The target was an isochorismatase-like domain-containing protein from Actinomycetes: MTADVLVVIDAQQVFADPESPWGSPMFAEAWPHIEKRVRSYGARVVVTRFVAPAMPEGAWVPYYKEWPFALEPSDSQLYQLVPGLEGRQAVDETTFGKWGAKLRAAIADARSVELVGVATDCCVISTALPMADAGIAVTVPAEACAGSTPDNHAKALDVMALYGPLITVER

The starting design was a 78-residue minibinder: SITEEDETYLFEVANKLIKAAKHMTDEEVEESSREYLEYFLKIFGDEDVPDDIEFLYEVYEVMLAEALEVAEEARRQQ

In silico complex, binder last:
């Protein structure tokens, strides 16, 4: 049983590349499971991207002082979607969480979402929680998520599982 | 005062505009550059440290000149 829409969080070169400072050590393991779901859902797929703002504000200033390599335009190769998502239009956000007016519009009237991508413990969880609060039934398949570390991945899944039945974590 | 870490940040922020300028007209570059200068001054400007202010204007001037060159080069290659 599939959800109404598949949402693929931030499956981008900067997070997939093991040489990247932001690379997830789990992305290579998760990607086949993400790709299989993208094929299965067909047109019912929404993809998101994390991109740096032109001019960081507030707490984002010290964040980008730590990560100056990421201060690139949104069309940089750094932010490109991974192979397999070519040609898809992405919902771009400058925040970790992706739930907002753009993602709400992109999923239209969907009542359920399967949520996959990177990082489990950052952009995935920060999207899942407010989406669930909005009354959407969220399913998170652990195998199709990549954490910043295996331990952080497991912690994020445990936290999301506390939101049952709004969030269902599949292990 | 502006530290080496702050300089790295400023240069990377300026380089974002320079790279983005390939999609811009000269007028758009000039307008964006003024917005970046205001941003530099807001984040790192201190009226009691004139050398910092002077440095931020120098970064702005270099950024503006380079962004205009990038925009012009992009138009020549169309």
């Amino acid at each position: 049983m599939t959800a109404d829409v598949l949402v693929v969080i931030d499956a981008q070169q900067v997070f997939a590349d093991p040489e990247s400072p932001w690379g997830s050590p789990m992305f290579a393991e998760a990607w086949p499971h993400i790709e299989k779901r993208v094929r299965s859902y067909g047109a019912r797929v929404v993809v998101t991207r994390f991109v740096a703002p032109a001019m960081p504000e507030g707490a984002w200033v010290p964040y980008y002082k730590e990560w100056p390599f990421a201060l690139e335009p949104s069309d940089s190769q750094l932010y490109q979607l991974v192979p397999g998502l070519e040609g898809r239009q992405a919902v771009d956000e400058t925040t970790f969480g992706k739930w907002g007016a753009k993602l709400r519009a992109a999923i239209a009237d969907a009542r359920s979402v399967e949520l996959v991508g990177v990082a489990t413990d950052c952009c995935v969880i920060s999207t899942a929680l407010p989406m669930a609060d909005a009354g959407i039934a969220v399913t998170v398949p652990a195998e199709a998520c990549a954490g910043s570390t295996p331990d952080n991945h497991a912690k994020a899944l445990d936290v999301m599982a506390l939101y049952g039945p709004l969030i269902t974590v599949e292990r | 005062s502006i530290t080496e870490e702050d300089e790295t940040y400023l240069f990377e922020v300026a380089n974002k505009l320079i790279k983005a300028a390939k999609h811009m007209t000269d007028e758009e570059v000039e307008e964006s550059s003024r917005e970046y200068l205001e941003y530099f001054l807001k984040i790192f400007g201190d009226e009691d440290v004139p050398d910092d202010i002077e440095f931020l204007y120098e970064v702005y001037e270099v950024m503006l000149a380079e962004a205009l060159e990038v925009a012009e080069e992009a138009r020549r290659q169309q």

The site comprised a helical stretch of the target (Val61, Tyr64, Lys65, Pro68) and the loops on either side, from Ala52 to Glu57 and from Leu71 to Asp75. The binder lay against it with helices 1 and 2. All structures and outcomes described here were computed, and none was measured in an experiment.

## Candidate 1: position 42

The edit was arginine in place of Lys42, a residue on the binder's helix 2 with no consistent target contact. Predicted binding was essentially unchanged, and the starting design was kept. The arginine formed a salt bridge with target Glu57, which may have been too exposed to water to add much.

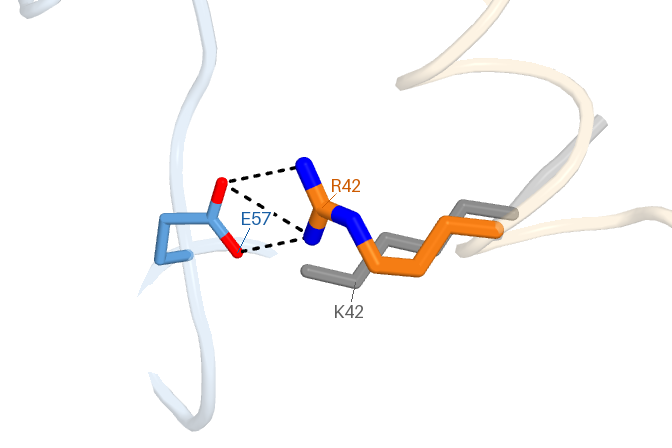
Arginine in place of binder Lys42 beside target Glu57, with the old side chain gray, the new one orange and the target blue. The close-ups each come from a single predicted structure, whose polar contacts are dashed; the text counts only contacts that most of the models share.

## Candidate 2: positions 12 and 16

Helix 1 received alanine in place of Glu12 and tyrosine in place of Lys16. Glu12 had rested on target Leu71, close to the like-charged Glu72. Lys16 had hydrogen-bonded to the target backbone at Pro53 and touched Ala54, Leu71, Glu72 and Pro73.

Predicted binding was stronger, and both edits were carried forward. Ala12 still met target Leu71, while Tyr16 kept the lysine's packing partners, added packing against Ala52 and Pro53, and hydrogen-bonded to the Ala52 backbone. Relief of charge repulsion and a ring spanning both loops were plausible reasons, but their contributions could not be separated here.

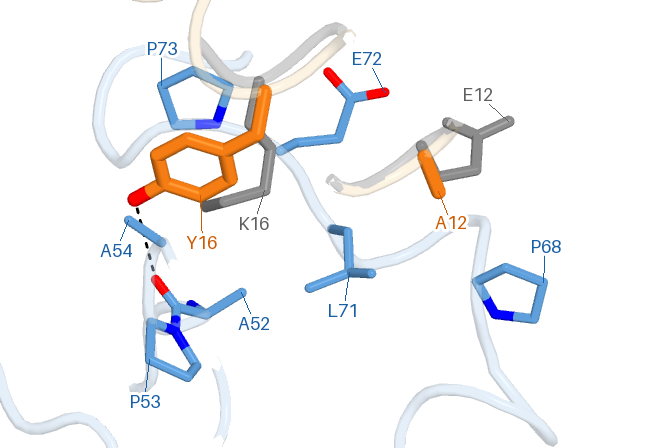
Alanine in place of binder Glu12 and tyrosine in place of Lys16, with target Ala52 to Ala54 and Leu71 to Pro73.

## Candidate 3: positions 12 and 36

This candidate had lysine in place of both Ala12, which had touched target Leu71, and helix 2's Tyr36, which had touched target Ala54 and Met55. The predicted effect was neutral against the best design so far, so neither edit was kept.

Lys12 formed a salt bridge with target Glu72 and lay along Pro68, Phe69 and Leu71. Lys36 reached only target Met55, and binder Tyr16 lost target Leu71. Gains and losses may have cancelled.

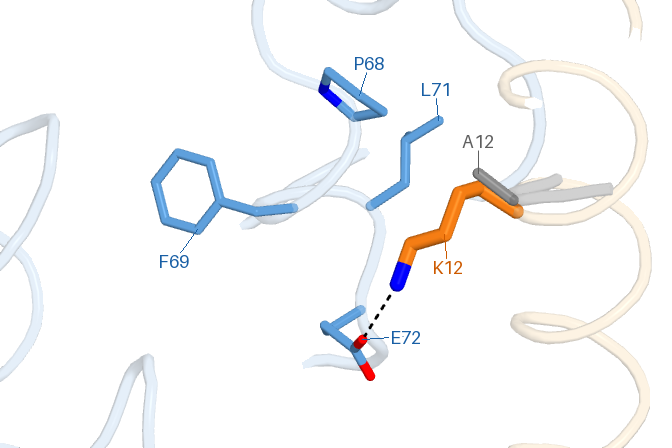
Lysine in place of binder Ala12, with target Pro68, Phe69, Leu71 and Glu72.

## Candidate 4: positions 9 and 19

The edits, both on helix 1, were valine in place of Tyr9 and leucine in place of Lys19. Tyr9 had sat among target Pro56, Val61, Tyr64, Lys65 and Leu71. Lys19 had formed a salt bridge with target Glu72 and touched Pro73.

Predicted binding was weaker, and the pair was dropped. Val9 reached only target Lys65, and Leu19 kept its neighbours without the salt bridge. Binder Tyr16 also lost its hydrogen bond to target Ala52 and its contact with Leu71. From this candidate alone, either edit could have been responsible.

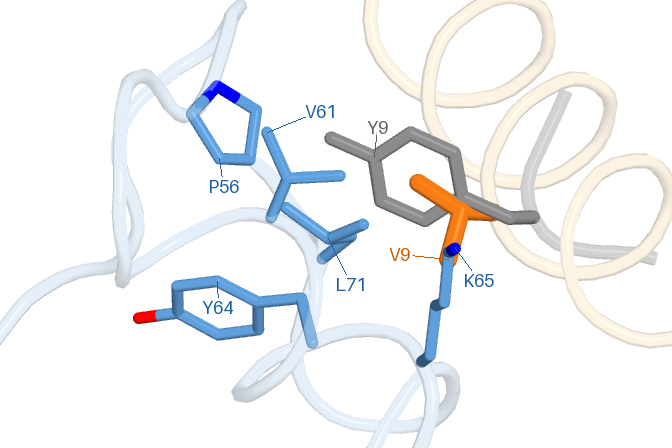
Valine in place of binder Tyr9, with target Pro56, Val61, Tyr64, Lys65 and Leu71.

## Candidate 5: positions 9 and 22

Phenylalanine in place of Tyr9, within that same target cluster, came with threonine in place of Lys22, helix 1's salt-bridge partner for target Asp75. Predicted binding held level, and the best design so far stood.

Phe9 kept all the tyrosine's packing, suggesting that the hydroxyl was dispensable. Thr22 had no lasting target contact, and binder Glu35 took over from Tyr36 against target Met55.

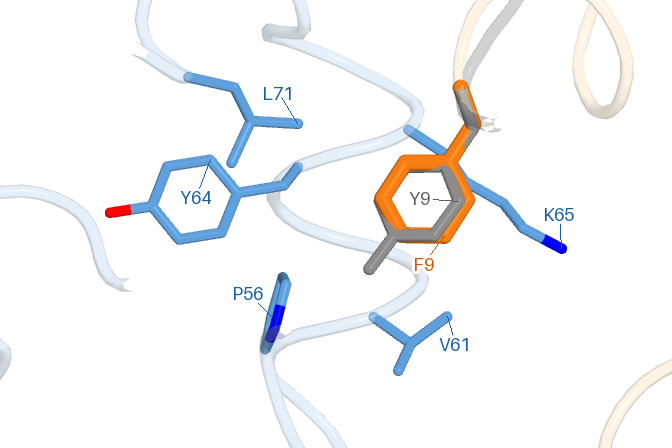
Phenylalanine in place of binder Tyr9, with target Pro56, Val61, Tyr64, Lys65 and Leu71.

## Candidate 6: positions 12 and 16

Here the binder had tryptophan in place of Ala12 and leucine in place of Tyr16. The alanine had touched target Leu71, and the tyrosine had spanned both target loops. The predicted effect was strongly negative, and the edits were discarded.

The binder shifted on the target. Trp12 now met target Trp31, Val82 and Pro83, Leu16 met target Phe27 and Trp31, and binder Lys22 and His23 let go of target Asp75. The bulky indole may not have fitted the original interface, although it was never tried alone.

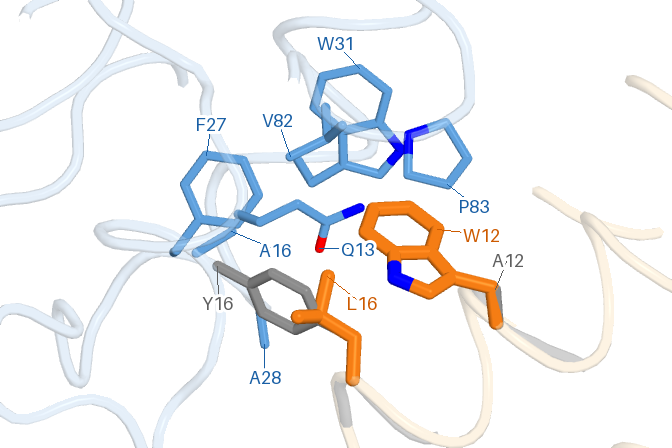
Tryptophan in place of binder Ala12 and leucine in place of Tyr16, with the old binder overlaid on the new pose near target Phe27, Trp31, Val82 and Pro83.

## Candidate 7: position 9

The sole edit was valine in place of Tyr9, whose ring had contacted target Pro56, Val61, Tyr64, Lys65 and Leu71. The result was weaker predicted binding, so tyrosine stayed.

Only the contact with target Lys65 survived. Valine was probably too short to fill this largely hydrophobic patch, as either aromatic ring had done. This edit could therefore account for the decline in candidate 4.

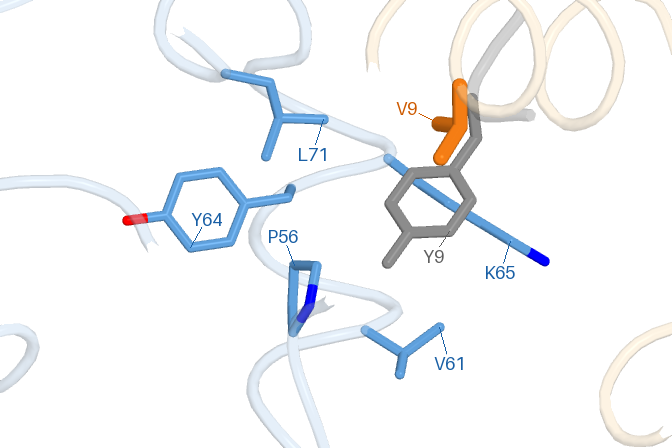
Valine in place of binder Tyr9, shown against target Pro56, Val61, Tyr64, Lys65 and Leu71.

## Candidate 8: position 16

This candidate carried only leucine in place of Tyr16, which had packed against both target loops and hydrogen-bonded to the Ala52 backbone. Its predicted effect was negative, and it was not kept.

Leu16 still touched target Ala54, Leu71, Glu72 and Pro73, but no longer Ala52 or Pro53. Leucine may have occupied the space between the loops without satisfying their polar backbone. The decline was smaller than in candidate 6, implicating the tryptophan there as well.

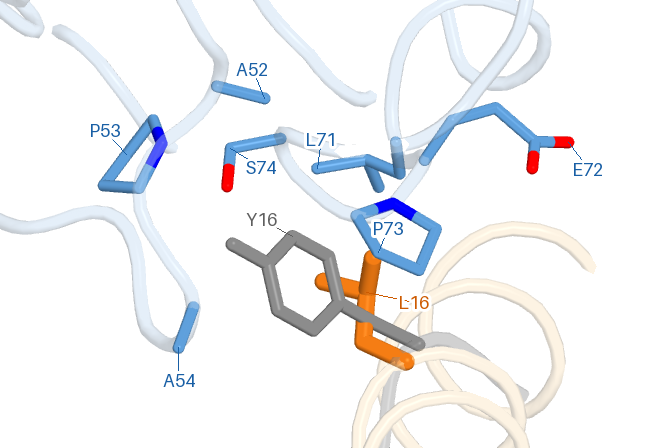
Leucine in place of binder Tyr16, with target Ala52 to Ala54 and Leu71 to Ser74.

## Candidate 9: positions 9 and 16

Phenylalanine in place of Tyr9, which faced the patch around target Val61, was combined with arginine in place of the loop-spanning Tyr16. Predicted binding came out weaker, leaving the best design so far unchanged.

Phe9 again preserved the packing. Arg16 hydrogen-bonded to the backbone of target Glu72 but lost Ala52 and Pro53. Since phenylalanine had been tolerated in candidate 5, the flexible, charged arginine was the likelier cause.

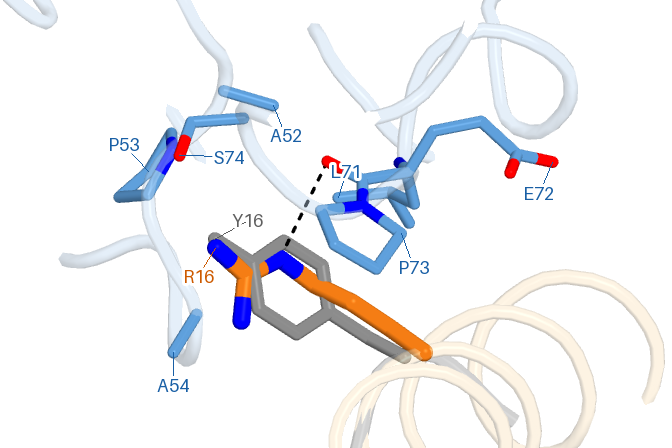
Arginine in place of binder Tyr16, with target Ala52 to Ala54 and Leu71 to Ser74.

## Candidate 10: position 20

Helix 1 received glutamine in place of Ala20, which had rested on target Pro73. There was no appreciable predicted effect, and alanine remained. Glutamine touched the same proline, and its amide apparently found no useful partner.

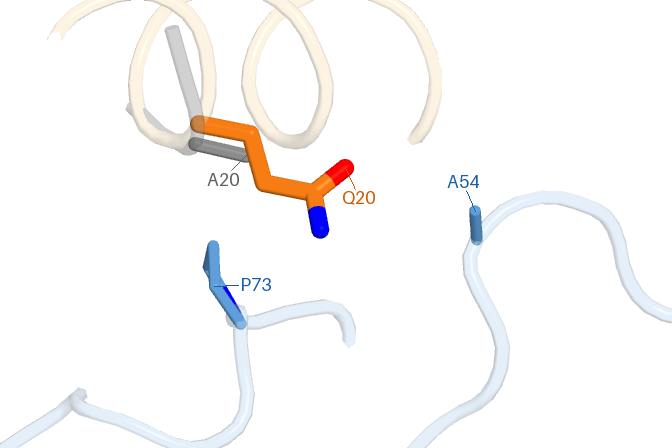
Glutamine in place of binder Ala20, with target Ala54 and Pro73.

## Candidate 11: position 22

The edit was arginine in place of Lys22, which had paired with target Asp75. Predicted binding stayed about the same, so lysine was retained.

Arg22 made no persistent target contact, while binder Phe44 settled against target Lys65. As in candidate 5, losing the salt bridge carried no evident cost, suggesting that it contributed little.

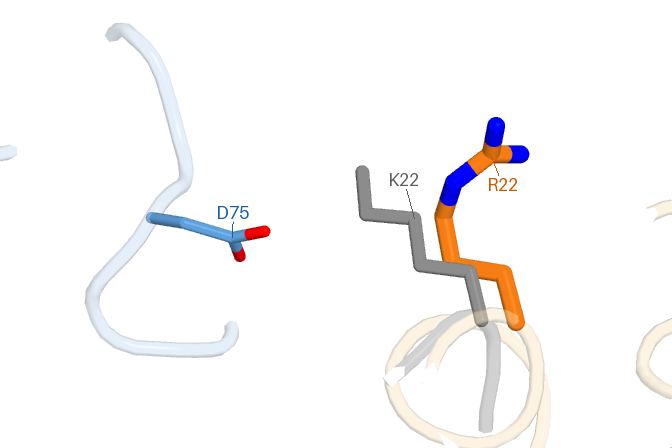
Arginine in place of binder Lys22, with target Asp75.

## Candidate 12: positions 13 and 16

The edits were arginine in place of Val13 and phenylalanine in place of Tyr16. On helix 1, Val13 had only grazed target Ala54 and Leu71, while Tyr16 had reached across both loops to target Ala52. Predicted binding was much weaker, and both edits were dropped.

Arg13 hydrogen-bonded to the target backbone at Pro53 and Ala54 and pressed against Ala54, Pro56 and Leu71. Phe16, lacking the hydroxyl, lost target Ala52 but kept its other neighbours. Burial of a large charged group, loss of the tyrosine's hydrogen bond, or both may have outweighed the new contacts.

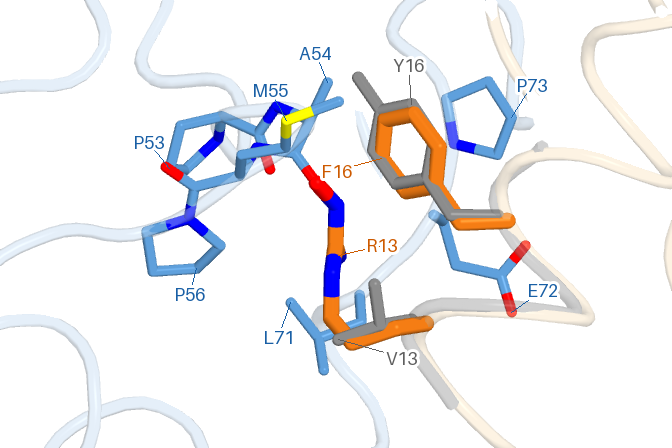
Arginine in place of binder Val13 and phenylalanine in place of Tyr16, with target Pro53 to Pro56 and Leu71 to Pro73.

## Candidate 13: positions 16 and 36

Threonine in place of Tyr16 came with histidine in place of Tyr36. The first tyrosine had bridged the target loops, and the second had lain on target Ala54 and Met55. The predicted effect was neutral, and neither edit was adopted.

Thr16 touched only target Leu71 and Glu72, His36 kept target Met55, and binder Phe44 gained target Lys65. The contacts did not explain why losing so much at position 16 was tolerated here.

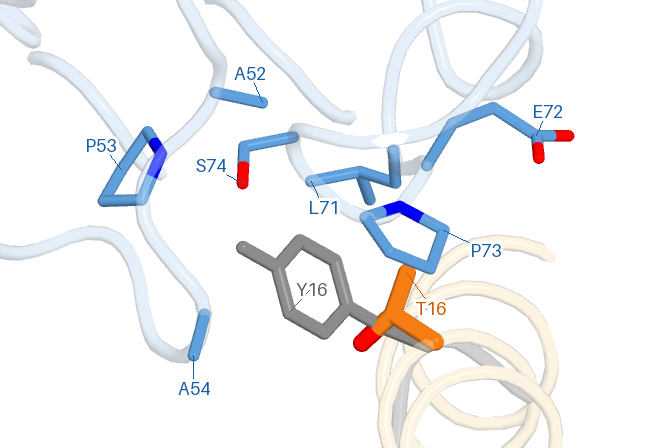
Threonine in place of binder Tyr16, with target Ala52 to Ala54 and Leu71 to Ser74.

## Candidate 14: position 43

Helix 2 received leucine in place of Ile43, which had leaned on target Val61. The predicted effect was positive, and this became the best design so far.

Leu43 met the same valine, so no new partner explained the gain. Leucine branches farther from the backbone and generally suits helices better than isoleucine, which may have improved the fit or steadied the helix.

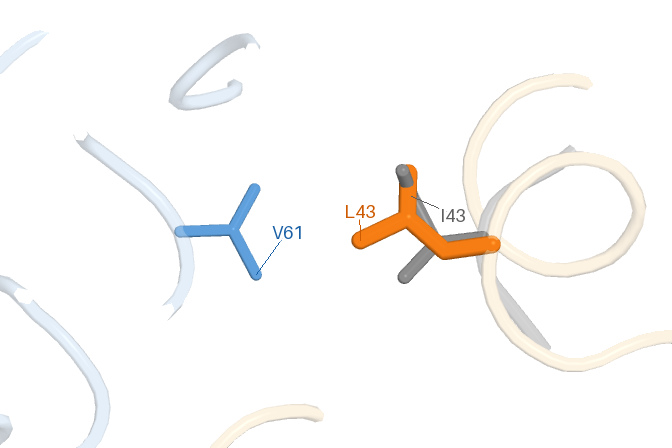
Leucine in place of binder Ile43, with target Val61.

## Candidate 15: positions 5 and 35

This candidate had glutamine in place of Glu5, which had touched target Lys65 from helix 1, and arginine in place of Glu35, which had brushed target Met55 from helix 2. Predicted binding hardly moved, and the edits were left out. Both contacts persisted as before, suggesting that neither depended much on charge.

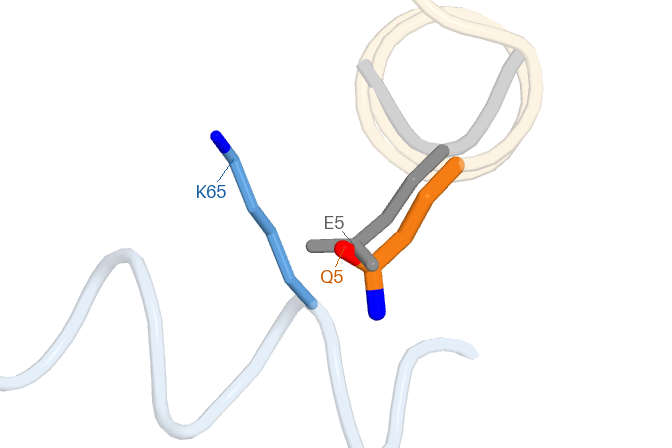
Glutamine in place of binder Glu5, with target Lys65.

## The final design and what the predictions favored

The best design overall was candidate 14, with alanine in place of Glu12, tyrosine in place of Lys16 and leucine in place of Ile43. Its predicted binding was much stronger than the starting design's, and its interface was modelled with confidence.

Its sequence was: SITEEDETYLFAVANYLIKAAKHMTDEEVEESSREYLEYFLKLFGDEDVPDDIEFLYEVYEVMLAEALEVAEEARRQQ

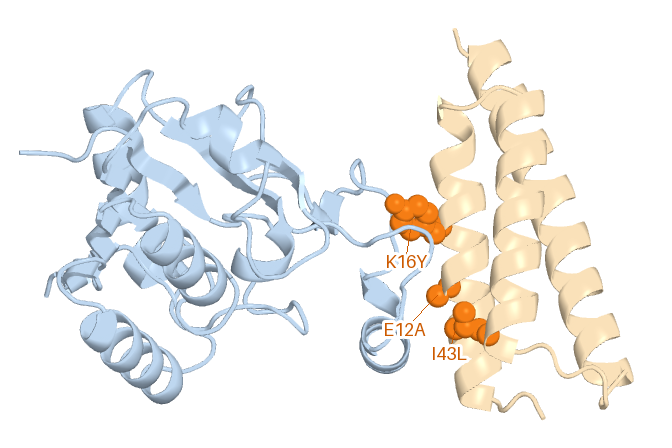
The whole final complex, with the target pale blue, the binder pale orange and the side chains that differ from the start as orange spheres.

The predictions favored an aromatic ring, tyrosine or phenylalanine, at binder position 9, against the patch around target Val61 and Tyr64. At position 16 they favored tyrosine spanning the two loops, although threonine was tolerated alongside histidine at 36. Position 12, beside target Glu72, accommodated alanine or, in a paired edit, lysine, and position 43 preferred leucine against target Val61. Binder Asp6, His23 and Tyr39 supplied polar contacts but were never varied, while adding or removing salt bridges at positions 42 and 22 made little predicted difference.

The predictions argued against valine at binder position 9 and leucine at 16. With less certainty, because the edits came in pairs, they also disfavored glutamate or tryptophan at 12 and arginine at 13 or 16, even where the arginine made new hydrogen bonds.